Q: The target is an HTH tetR-type domain-containing protein from Betaproteobacteria: MNAQPDAPRTPRDPEKTRDRILDAAQALILEAGFSATTVDAVVGRAGITKGAFFHHFASKAALAHAVIERFAEWDRKMLEQMVVRAERIASDPLQQLLTLLALYEEVFETQGDPSSGCLFASYIYEKKLFGPETIDVLRGSVREWRRVMRHRLELVLVKYKARREVDLDTLADLFYSLTEGAYVMTKTLDDRRLLARQTRELRNYFELLFEPR

The starting minibinder is: MVHVFMLQIGFRFYPVFLDQPDGVDELDPNGTLTILPMGTSNEVDEETLKEILKKLREELKKRR

Predicted complex (target, then binder):
């Protein structure tokens, strides 16, 4: 009896809606920091209602945690893909390490916005605004990067020796540390070329550091 | 040959891996394109894919 026209329904993929909210929040946090990011701004940017927002996130803090969790997982997947491809391109472990860095140089060269991809820094510089579980995501990311890079260096040391004594964990952290420092310099000087250029200098350093056994 | 691009569409970032013969400044139909979108799904809708391909062609023209 009551015939209704077919009307658009609310989004039917909750993961897609959740990702839209996270996209909006990530953009706002990068633009203005977490303290300036409001639920109203997020829902406005995402094009959703407050009701839809609270269906996915209980609070701004829960949202911020989910943002950095998603970013960290994406970062981990990207590193995994870079390693797989470096191993495919080269059989020599030093060439694999240098290729891994060269692939990241290409990422940094095509990255358009100097502030893009600096989300870890945005969180850590507002560290006191986050609970320990959120900061633990950042710690986990750093530890995962160290684990991966340490393994690459161990493979290099099977066939190469270092021209200087090295602390392997310190050396394994160097790319991550340099990248975060390069983001600071890029933002300070408004020179987006610094990320790729600093990565190239690290590649040069590794090439000079290691010599065939 | 492998190339990696960081493409931005709206606010979303798309790392794109392009596996194709070296020296080609266009997309090779026999090449492999791998897209790593942010989120839980690796699927990219048709309109997003078209925009990725457009931006990718622009980036390839910049490389010599």
């Amino acid at each position: 009896m009551n015939a209704q026209p077919d009307a658009p329904r609310t989004p039917r993929d909750p993961e897609k809606t959740r990702d839209r909210i996270l996209d909006a929040a990530q953009a706002l946090i990068l633009e203005a920091g977490f303290s300036a990011t409001t639920v109203d701004a997020v829902v406005g940017r995402a094009g959703i209602t407050k009701g839809a927002f609270f269906h996915h996130f209980a609070s701004k803090a829960a949202l911020a945690h989910a943002v950095i969790e998603r970013f960290a997982e994406w970062d981990r997947k990207m590193l995994e893909q870079m390693v797989v491809r470096a191993e495919r391109i080269a059989s020599d472990p030093l060439q694999q390490l240098l290729t891994l860095l060269a692939l990241y140089e290409e990422v940094f060269e095509t990255q358009g916005d100097p502030s893009s991809g600096c989300l870890f820094a945005s969180y850590i510089y507002e560290k006191k605004l986050f609970g320990p579980e959120t900061i633990d995501v950042l710690r986990g990311s750093v530890r995962e990067w160290r684990r991966v890079m340490r393994h690459r260096l161990e493979l290099v040391l099977v066939k190469y020796k270092a021209r200087r004594e090295v602390d392997l964990d310190t050396l394994a952290d160097l790319f991550y540390s340099l990248t975060e420092g390069a983001y600071v310099m890029t933002k300070t000087l408004d020179d987006r070329r610094l990320l790729a250029r600093q990565t190239r200098e690290l590649r040069n350093y590794f090439e000079l550091l290691f010599e065939p056994r | 040959m492998v190339h990696v691009f960081m493409l931005q569409i709206g606010f979303r970032f798309y790392p794109v891996f392009l596996d194709q013969p070296d020296g080609v400044d266009e997309l090779d139909p026999n090449g492999t394109l791998t897209i790593l979108p942010m989120g839980t799904s690796n699927e990219v809708d048709e309109e997003t894919l078209k925009e990725i391909l457009k931006k990718l062609r622009e980036e390839l023209k910049k490389r010599r």

All structures and binding effects here are computed predictions, not measurements.

The first variant edits the binder with Phe11Asp, Leu36Ile and Met38Ser. Loop residue Phe11 touches target Ala27, strand residue Leu36 meets target Trp74, Lys77 and Met78, and loop residue Met38 lies against target Gln26, Arg70, Phe71 and Trp74. Does this improve or spoil binding?

A: It spoils predicted binding badly, so the start remains the running best. No reliable pose emerges to show which edit is responsible.

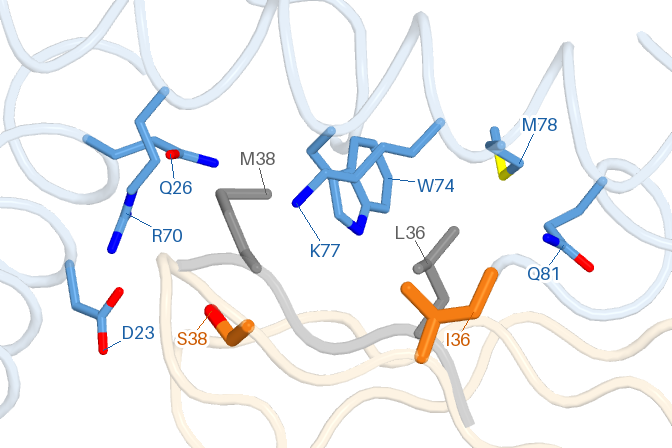
Leu36Ile and Met38Ser overlaid on the earlier pose near target Gln26, Trp74 and Met78, with old side chains gray, new ones orange and target residues blue. Dashes in these pictures mark polar contacts in a single prediction; a bond that most other predictions lack is treated as absent in the text.

Q: In the first strand, Val2 rests on target Arg85 and Ile89, while Gln8 grazes target Asp113. Should Val2Pro and Gln8Gly go into affinity maturation?

A: No, they are predicted to undermine binding severely, and the binder's placement becomes uncertain. Proline and glycine both suit strands poorly, which may explain it.

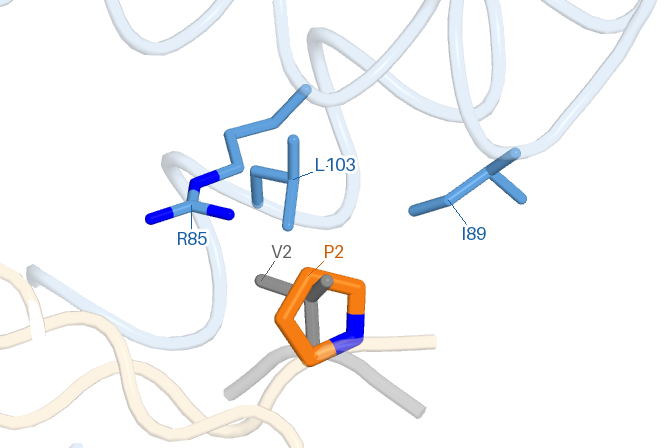
Val2Pro beside target Arg85, Ile89 and Leu103.

Q: Phe11 touches target Ala27; in the second strand, Phe13 touches target Ser116, and Pro15 target Trp74 and Met78. Will a variant with Phe11Asp, Phe13Tyr and Pro15Phe bind worse?

A: No, better in the prediction, and it becomes the running best. Asp11 meets target Asp23 and Ala27 and forms a salt bridge with target Arg45. Tyr13 reaches target Trp74, and Phe15 keeps proline's partners. The charge pair, aromatic packing or a more regular strand could each contribute.

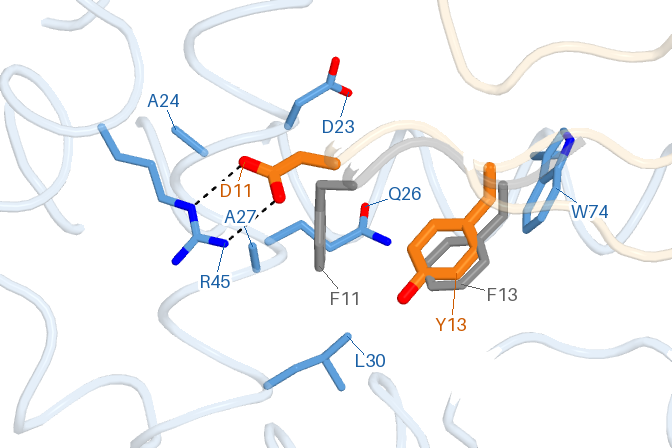
Phe11Asp and Phe13Tyr near target Asp23, Ala27, Arg45 and Trp74.

Q: Phe15 now covers target Trp74 and Met78, and binder Asp19, on the same strand, pairs with target Arg85. Do Phe15Val and Asp19Glu help or hurt?

A: They help predicted binding, and both join the running best. Val15 keeps the same partners, while the longer Glu19 bridges target Arg85 and Arg88. Binder Leu36 gains packing against target Trp74 and Met78, perhaps because valine leaves more room.

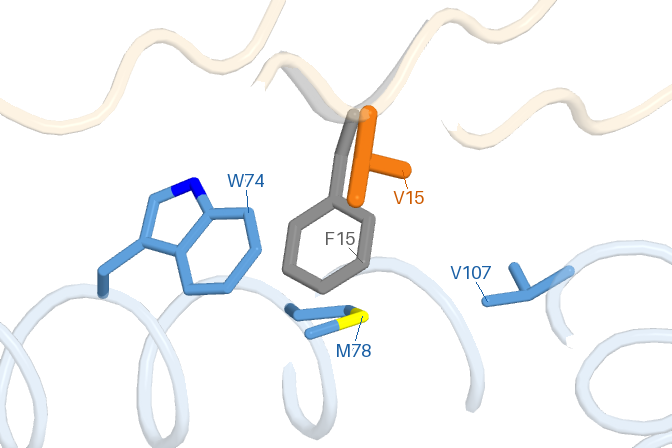
Phe15Val among target Trp74, Met78 and Val107.

Q: Val2 touches target Ile89, first-strand Met6 nestles against target Trp74, Val107 and Gln111, and loop residue Pro29 has no lasting contact. Should Val2Ala, Met6Leu and Pro29His go forward?

A: They are optional: predicted binding is about the same, so the running best stays. Ala2 only grazes the target, but Leu6 keeps methionine's contacts, including a backbone hydrogen bond to target Thr110. Another sizeable hydrophobic residue apparently serves there.

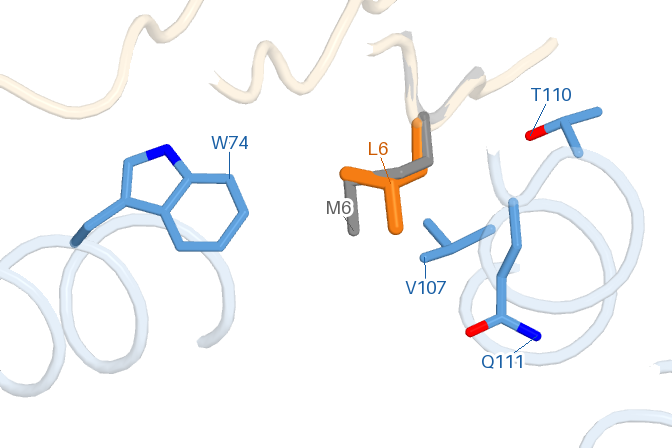
Met6Leu among target Trp74, Val107, Thr110 and Gln111.

Q: Glu19 bridges target Arg85 and Arg88, and loop residue Asn42 brushes target Lys77. Will Glu19Thr with Asn42Ile bind worse?

A: Yes, far worse as modelled. Neither new residue holds a contact. The lost salt bridges may contribute, but so may placing a hydrophobic residue in the loop.

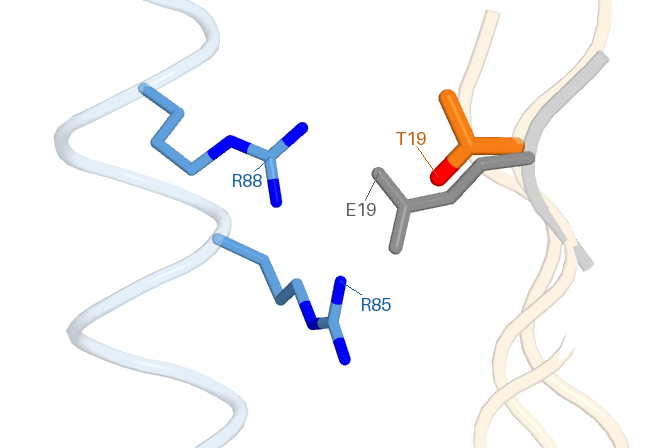
Glu19Thr beside target Arg85 and Arg88.

Q: First-strand Val4 sits among target Met82, Leu103 and Val107. Second-strand Arg12 pairs with target Asp23, near target Arg70. Do Val4Leu and Arg12Asp improve or spoil binding?

A: They are predicted to spoil it greatly, leaving no dependable pose. Leucine may crowd the hydrophobic patch, or Asp12 may repel target Asp23.

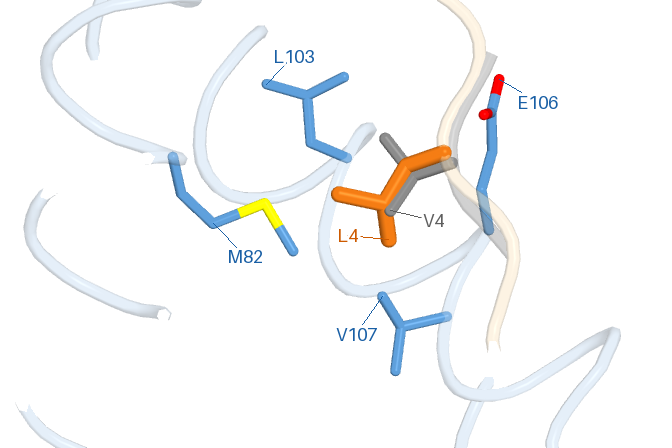
Val4Leu overlaid on the earlier pose near target Met82, Leu103 and Val107.

Q: Leu36 lies against target Trp74, Lys77 and Met78, while helix residue Leu49 has no stable target contact. Are Leu36Arg and Leu49Trp worth keeping?

A: No, expected binding falls sharply, with no clear placement. Arginine may clash with the positive charge of target Lys77, or bulky tryptophan may disturb the binder's fold.

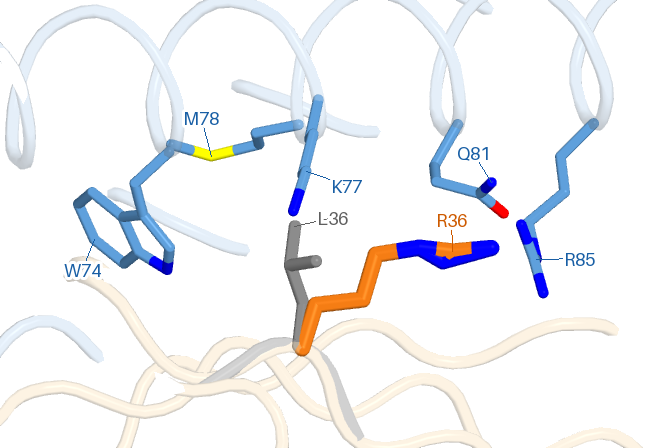
Leu36Arg overlaid on the earlier pose near target Trp74, Lys77 and Met78.

Q: Neither third-strand Leu33 nor loop residue Val44 consistently touches the target. Will Leu33Asn with Val44Ala bind worse?

A: Yes, far worse by prediction. The new residues make no steady contact either, so contacts do not explain it. The originals may support the binder's fold.

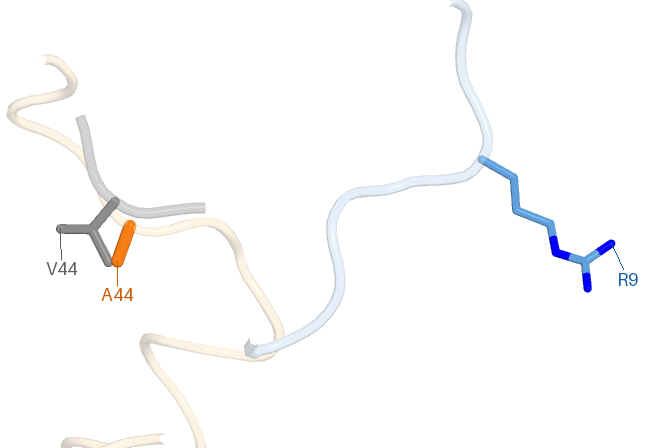
Val44Ala with target Arg9.

Q: Arg12 pairs with target Asp23, and Pro29 has no regular partner. Do Arg12Lys and Pro29Leu help or hurt?

A: Seemingly neither: predicted binding is similar, and the running best stays. Lys12 still touches target Asp23 but loses the salt bridge, suggesting that bridge is dispensable.

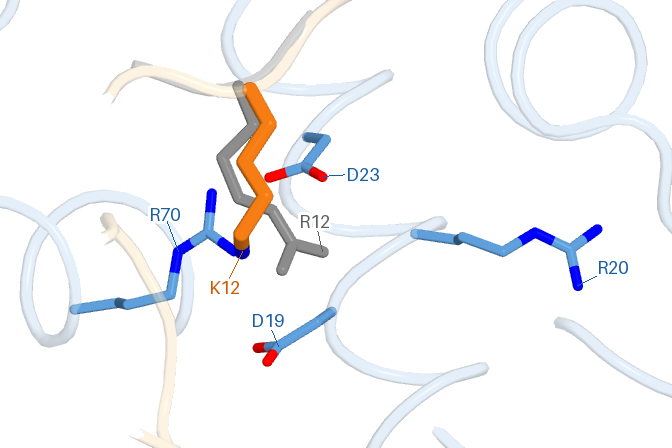
Arg12Lys near target Asp19, Asp23 and Arg70.

Q: Glu19 pairs with target Arg85 and Arg88, and Leu36 covers target Trp74, Lys77 and Met78. Should Glu19Asp and Leu36Ala go forward?

A: No, they weaken predicted binding. Binder Asp19 keeps both salt bridges, whereas Ala36 retains only the backbone hydrogen bond to target Trp74. Lost packing is the likelier cause.

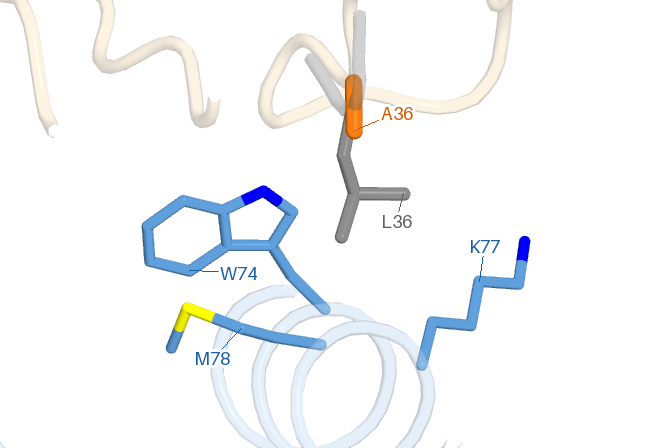
Leu36Ala beside target Trp74, Lys77 and Met78.

Q: Glu19Gln and Leu36Met replace those same residues, and Arg63Lys changes a helix residue paired with target Glu106. Will this variant bind worse?

A: No, about equally as computed, so the running best stays. Met36 preserves leucine's contacts, and Lys63 keeps the salt bridge. Gln19 loses both of its bridges, and binder Thr34 loses its hydrogen bond to target Arg85, so those links appear nonessential here. New contacts from binder Met6 to target Met78 and binder Glu59 to target Thr110 may compensate.

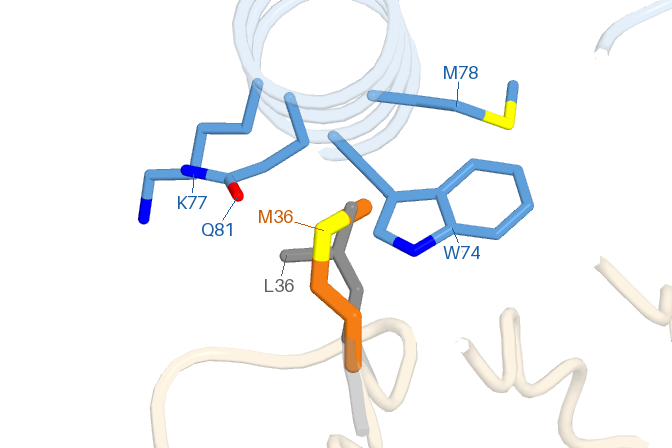
Leu36Met beside target Trp74, Lys77 and Met78.

Q: Val4 contacts target Met82, Leu103 and Val107; Met6 contacts target Trp74, Val107 and Gln111; loop residue Asp45 grazes target Lys16. Do Val4His, Met6Gln and Asp45Glu improve or spoil binding?

A: They spoil it badly in the prediction. His4 loses target Val107 and Gln6 loses target Trp74. Gln6 gains a hydrogen bond to target Gln111 and Glu45 a salt bridge to target Lys16, but these probably cannot repay putting polar groups on a hydrophobic surface.

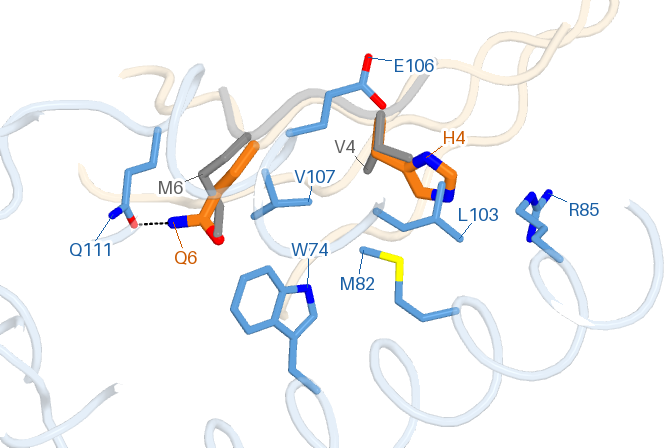
Val4His and Met6Gln near target Trp74, Met82, Val107 and Gln111.

Q: First-strand Phe5 brushes target Thr110, and Met6 reaches target Trp74, Val107 and Gln111. Do Phe5Asn and Met6Ser belong in affinity maturation?

A: No, modelled binding drops steeply. Asn5 rests on target Thr110, and Ser6 keeps methionine's other contacts but falls short of target Trp74. That again suggests position 6 needs hydrophobic reach.

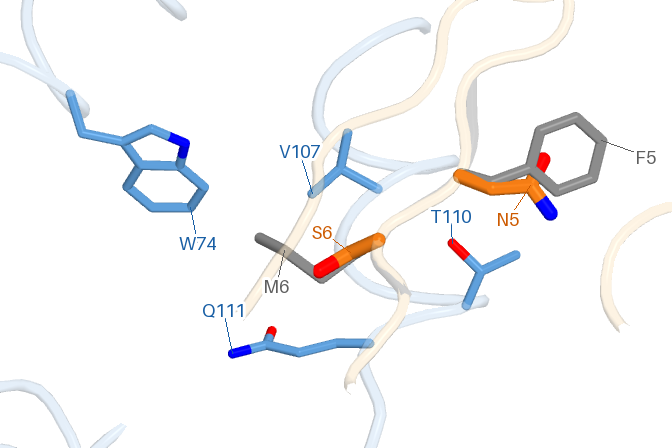
Met6Ser and Phe5Asn near target Trp74, Val107 and Thr110.

Q: Arg12 pairs with target Asp23, and Leu36 covers target Trp74, Lys77 and Met78. Will Arg12Val with Leu36Ala bind worse?

A: Yes, it is predicted to. Val12 touches target Asp23 without a salt bridge, Ala36 hardly reaches the target, and binder Tyr13 loses target Trp74. Both variants containing Ala36 fare worse, pointing to lost bulk, though neither isolates it.

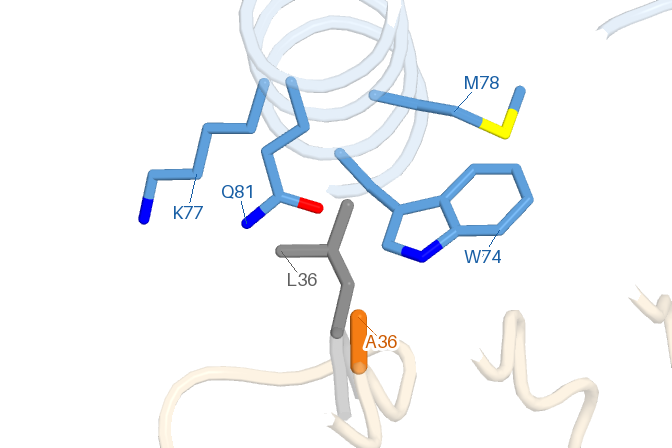
Leu36Ala near target Trp74, Lys77, Met78 and Gln81.

Q: Met38 lies against target Gln26, Arg70, Phe71 and Trp74, and its loop neighbor Thr40 hydrogen-bonds to target Glu15 and Asp19. Do Met38Asn and Thr40Asp help or hurt?

A: They help predicted binding and join the running best. Asn38 hydrogen-bonds to target Gln26 and still touches target Trp74. Asp40 forms a salt bridge with target Arg18, and binder Arg12 gains one with target Asp19. These links plausibly outweigh the lost packing and Asp40's closeness to the target's acidic Glu15 and Asp19.

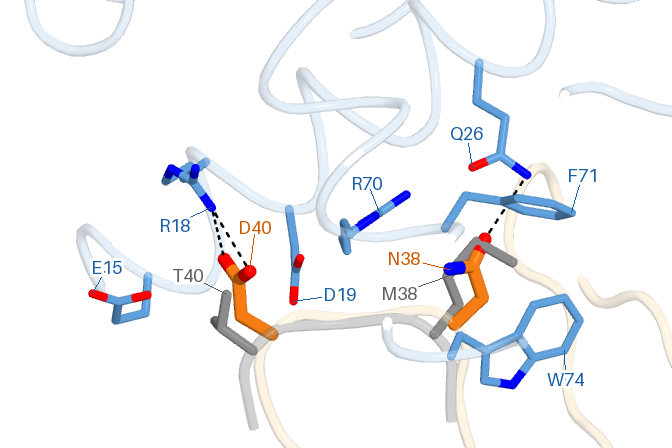
Met38Asn and Thr40Asp near target Arg18, Asp19, Gln26 and Trp74.

Q: Tyr13 leans on target Trp74, and Arg63 pairs with target Glu106. Should Tyr13Leu and Arg63Ile go forward?

A: They are optional: predicted binding seems unaffected, and the running best stays. Leu13 still meets target Trp74, while Ile63 loses contact. Neither the aromatic ring nor that salt bridge looks necessary.

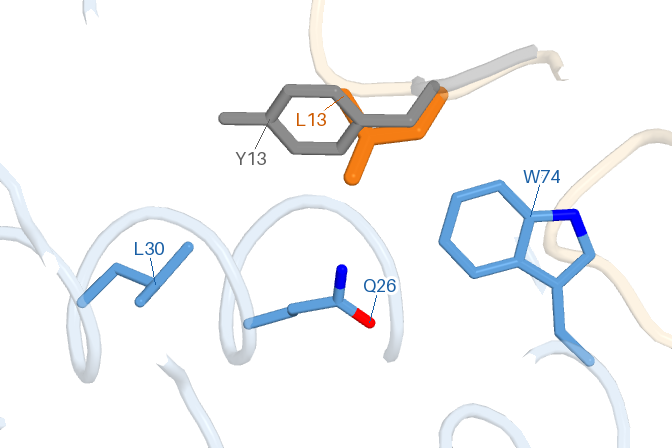
Tyr13Leu near target Gln26, Leu30 and Trp74.

Q: Val4 fills its hydrophobic patch, with a backbone hydrogen bond to target Glu106. Second-strand Phe17 covers target Gln81, Met82 and Arg85, and Glu19 bridges target Arg85 and Arg88. Will Val4Pro, Phe17Leu and Glu19Arg make binding worse?

A: Yes, far worse as predicted, with no trustworthy pose. Proline cannot donate a backbone hydrogen bond, leucine offers less surface, and arginine would face like charges; any could contribute.

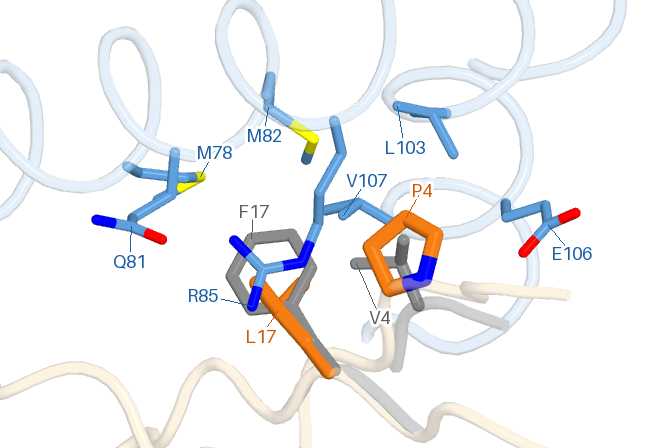
Val4Pro and Phe17Leu overlaid on the earlier pose near target Met82, Arg85 and Glu106.

Q: Which design is best overall?

A: The one carrying Phe11Asp, Phe13Tyr, Pro15Val, Asp19Glu, Met38Asn and Thr40Asp. It is predicted to bind far better than the start, with a confidently modelled interface.

Its sequence is: MVHVFMLQIGDRYYVVFLEQPDGVDELDPNGTLTILPNGDSNEVDEETLKEILKKLREELKKRR

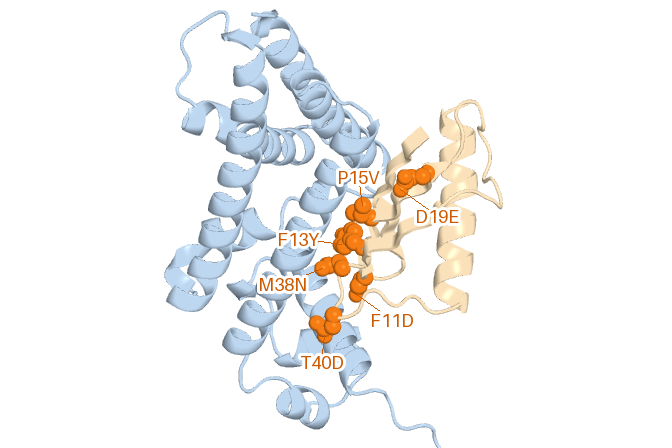
The final complex, with the target pale blue, the binder pale orange and side chains that differ from the start as orange spheres.

Q: What does this target want from a binder?

A: The predictions favor strands presenting hydrophobic side chains to target Trp74, Met78, Met82, Leu103 and Val107, with backbone hydrogen bonds to target Trp74, Glu106 and Thr110. On the binder, that means Val4, Val15 and Phe17, methionine or leucine at 6 and 36, and tyrosine or leucine at 13.

Around that center they favor polar partners: binder Asp11 for target Arg45, Glu19 for target Arg85 and Arg88, Asn38 for target Gln26, and Asp40 for target Arg18. Edits come in groups, so individual contributions remain inferences, and the salt bridges from binder positions 12, 19 and 63 can each be lost in some variants without evident cost.

The predictions disfavor proline in the binder's first strand, polar residues at 4 and 6, and alanine or arginine at 36. They also suggest caution with hydrophobic residues such as binder Leu33 and Val44, which may hold the fold together.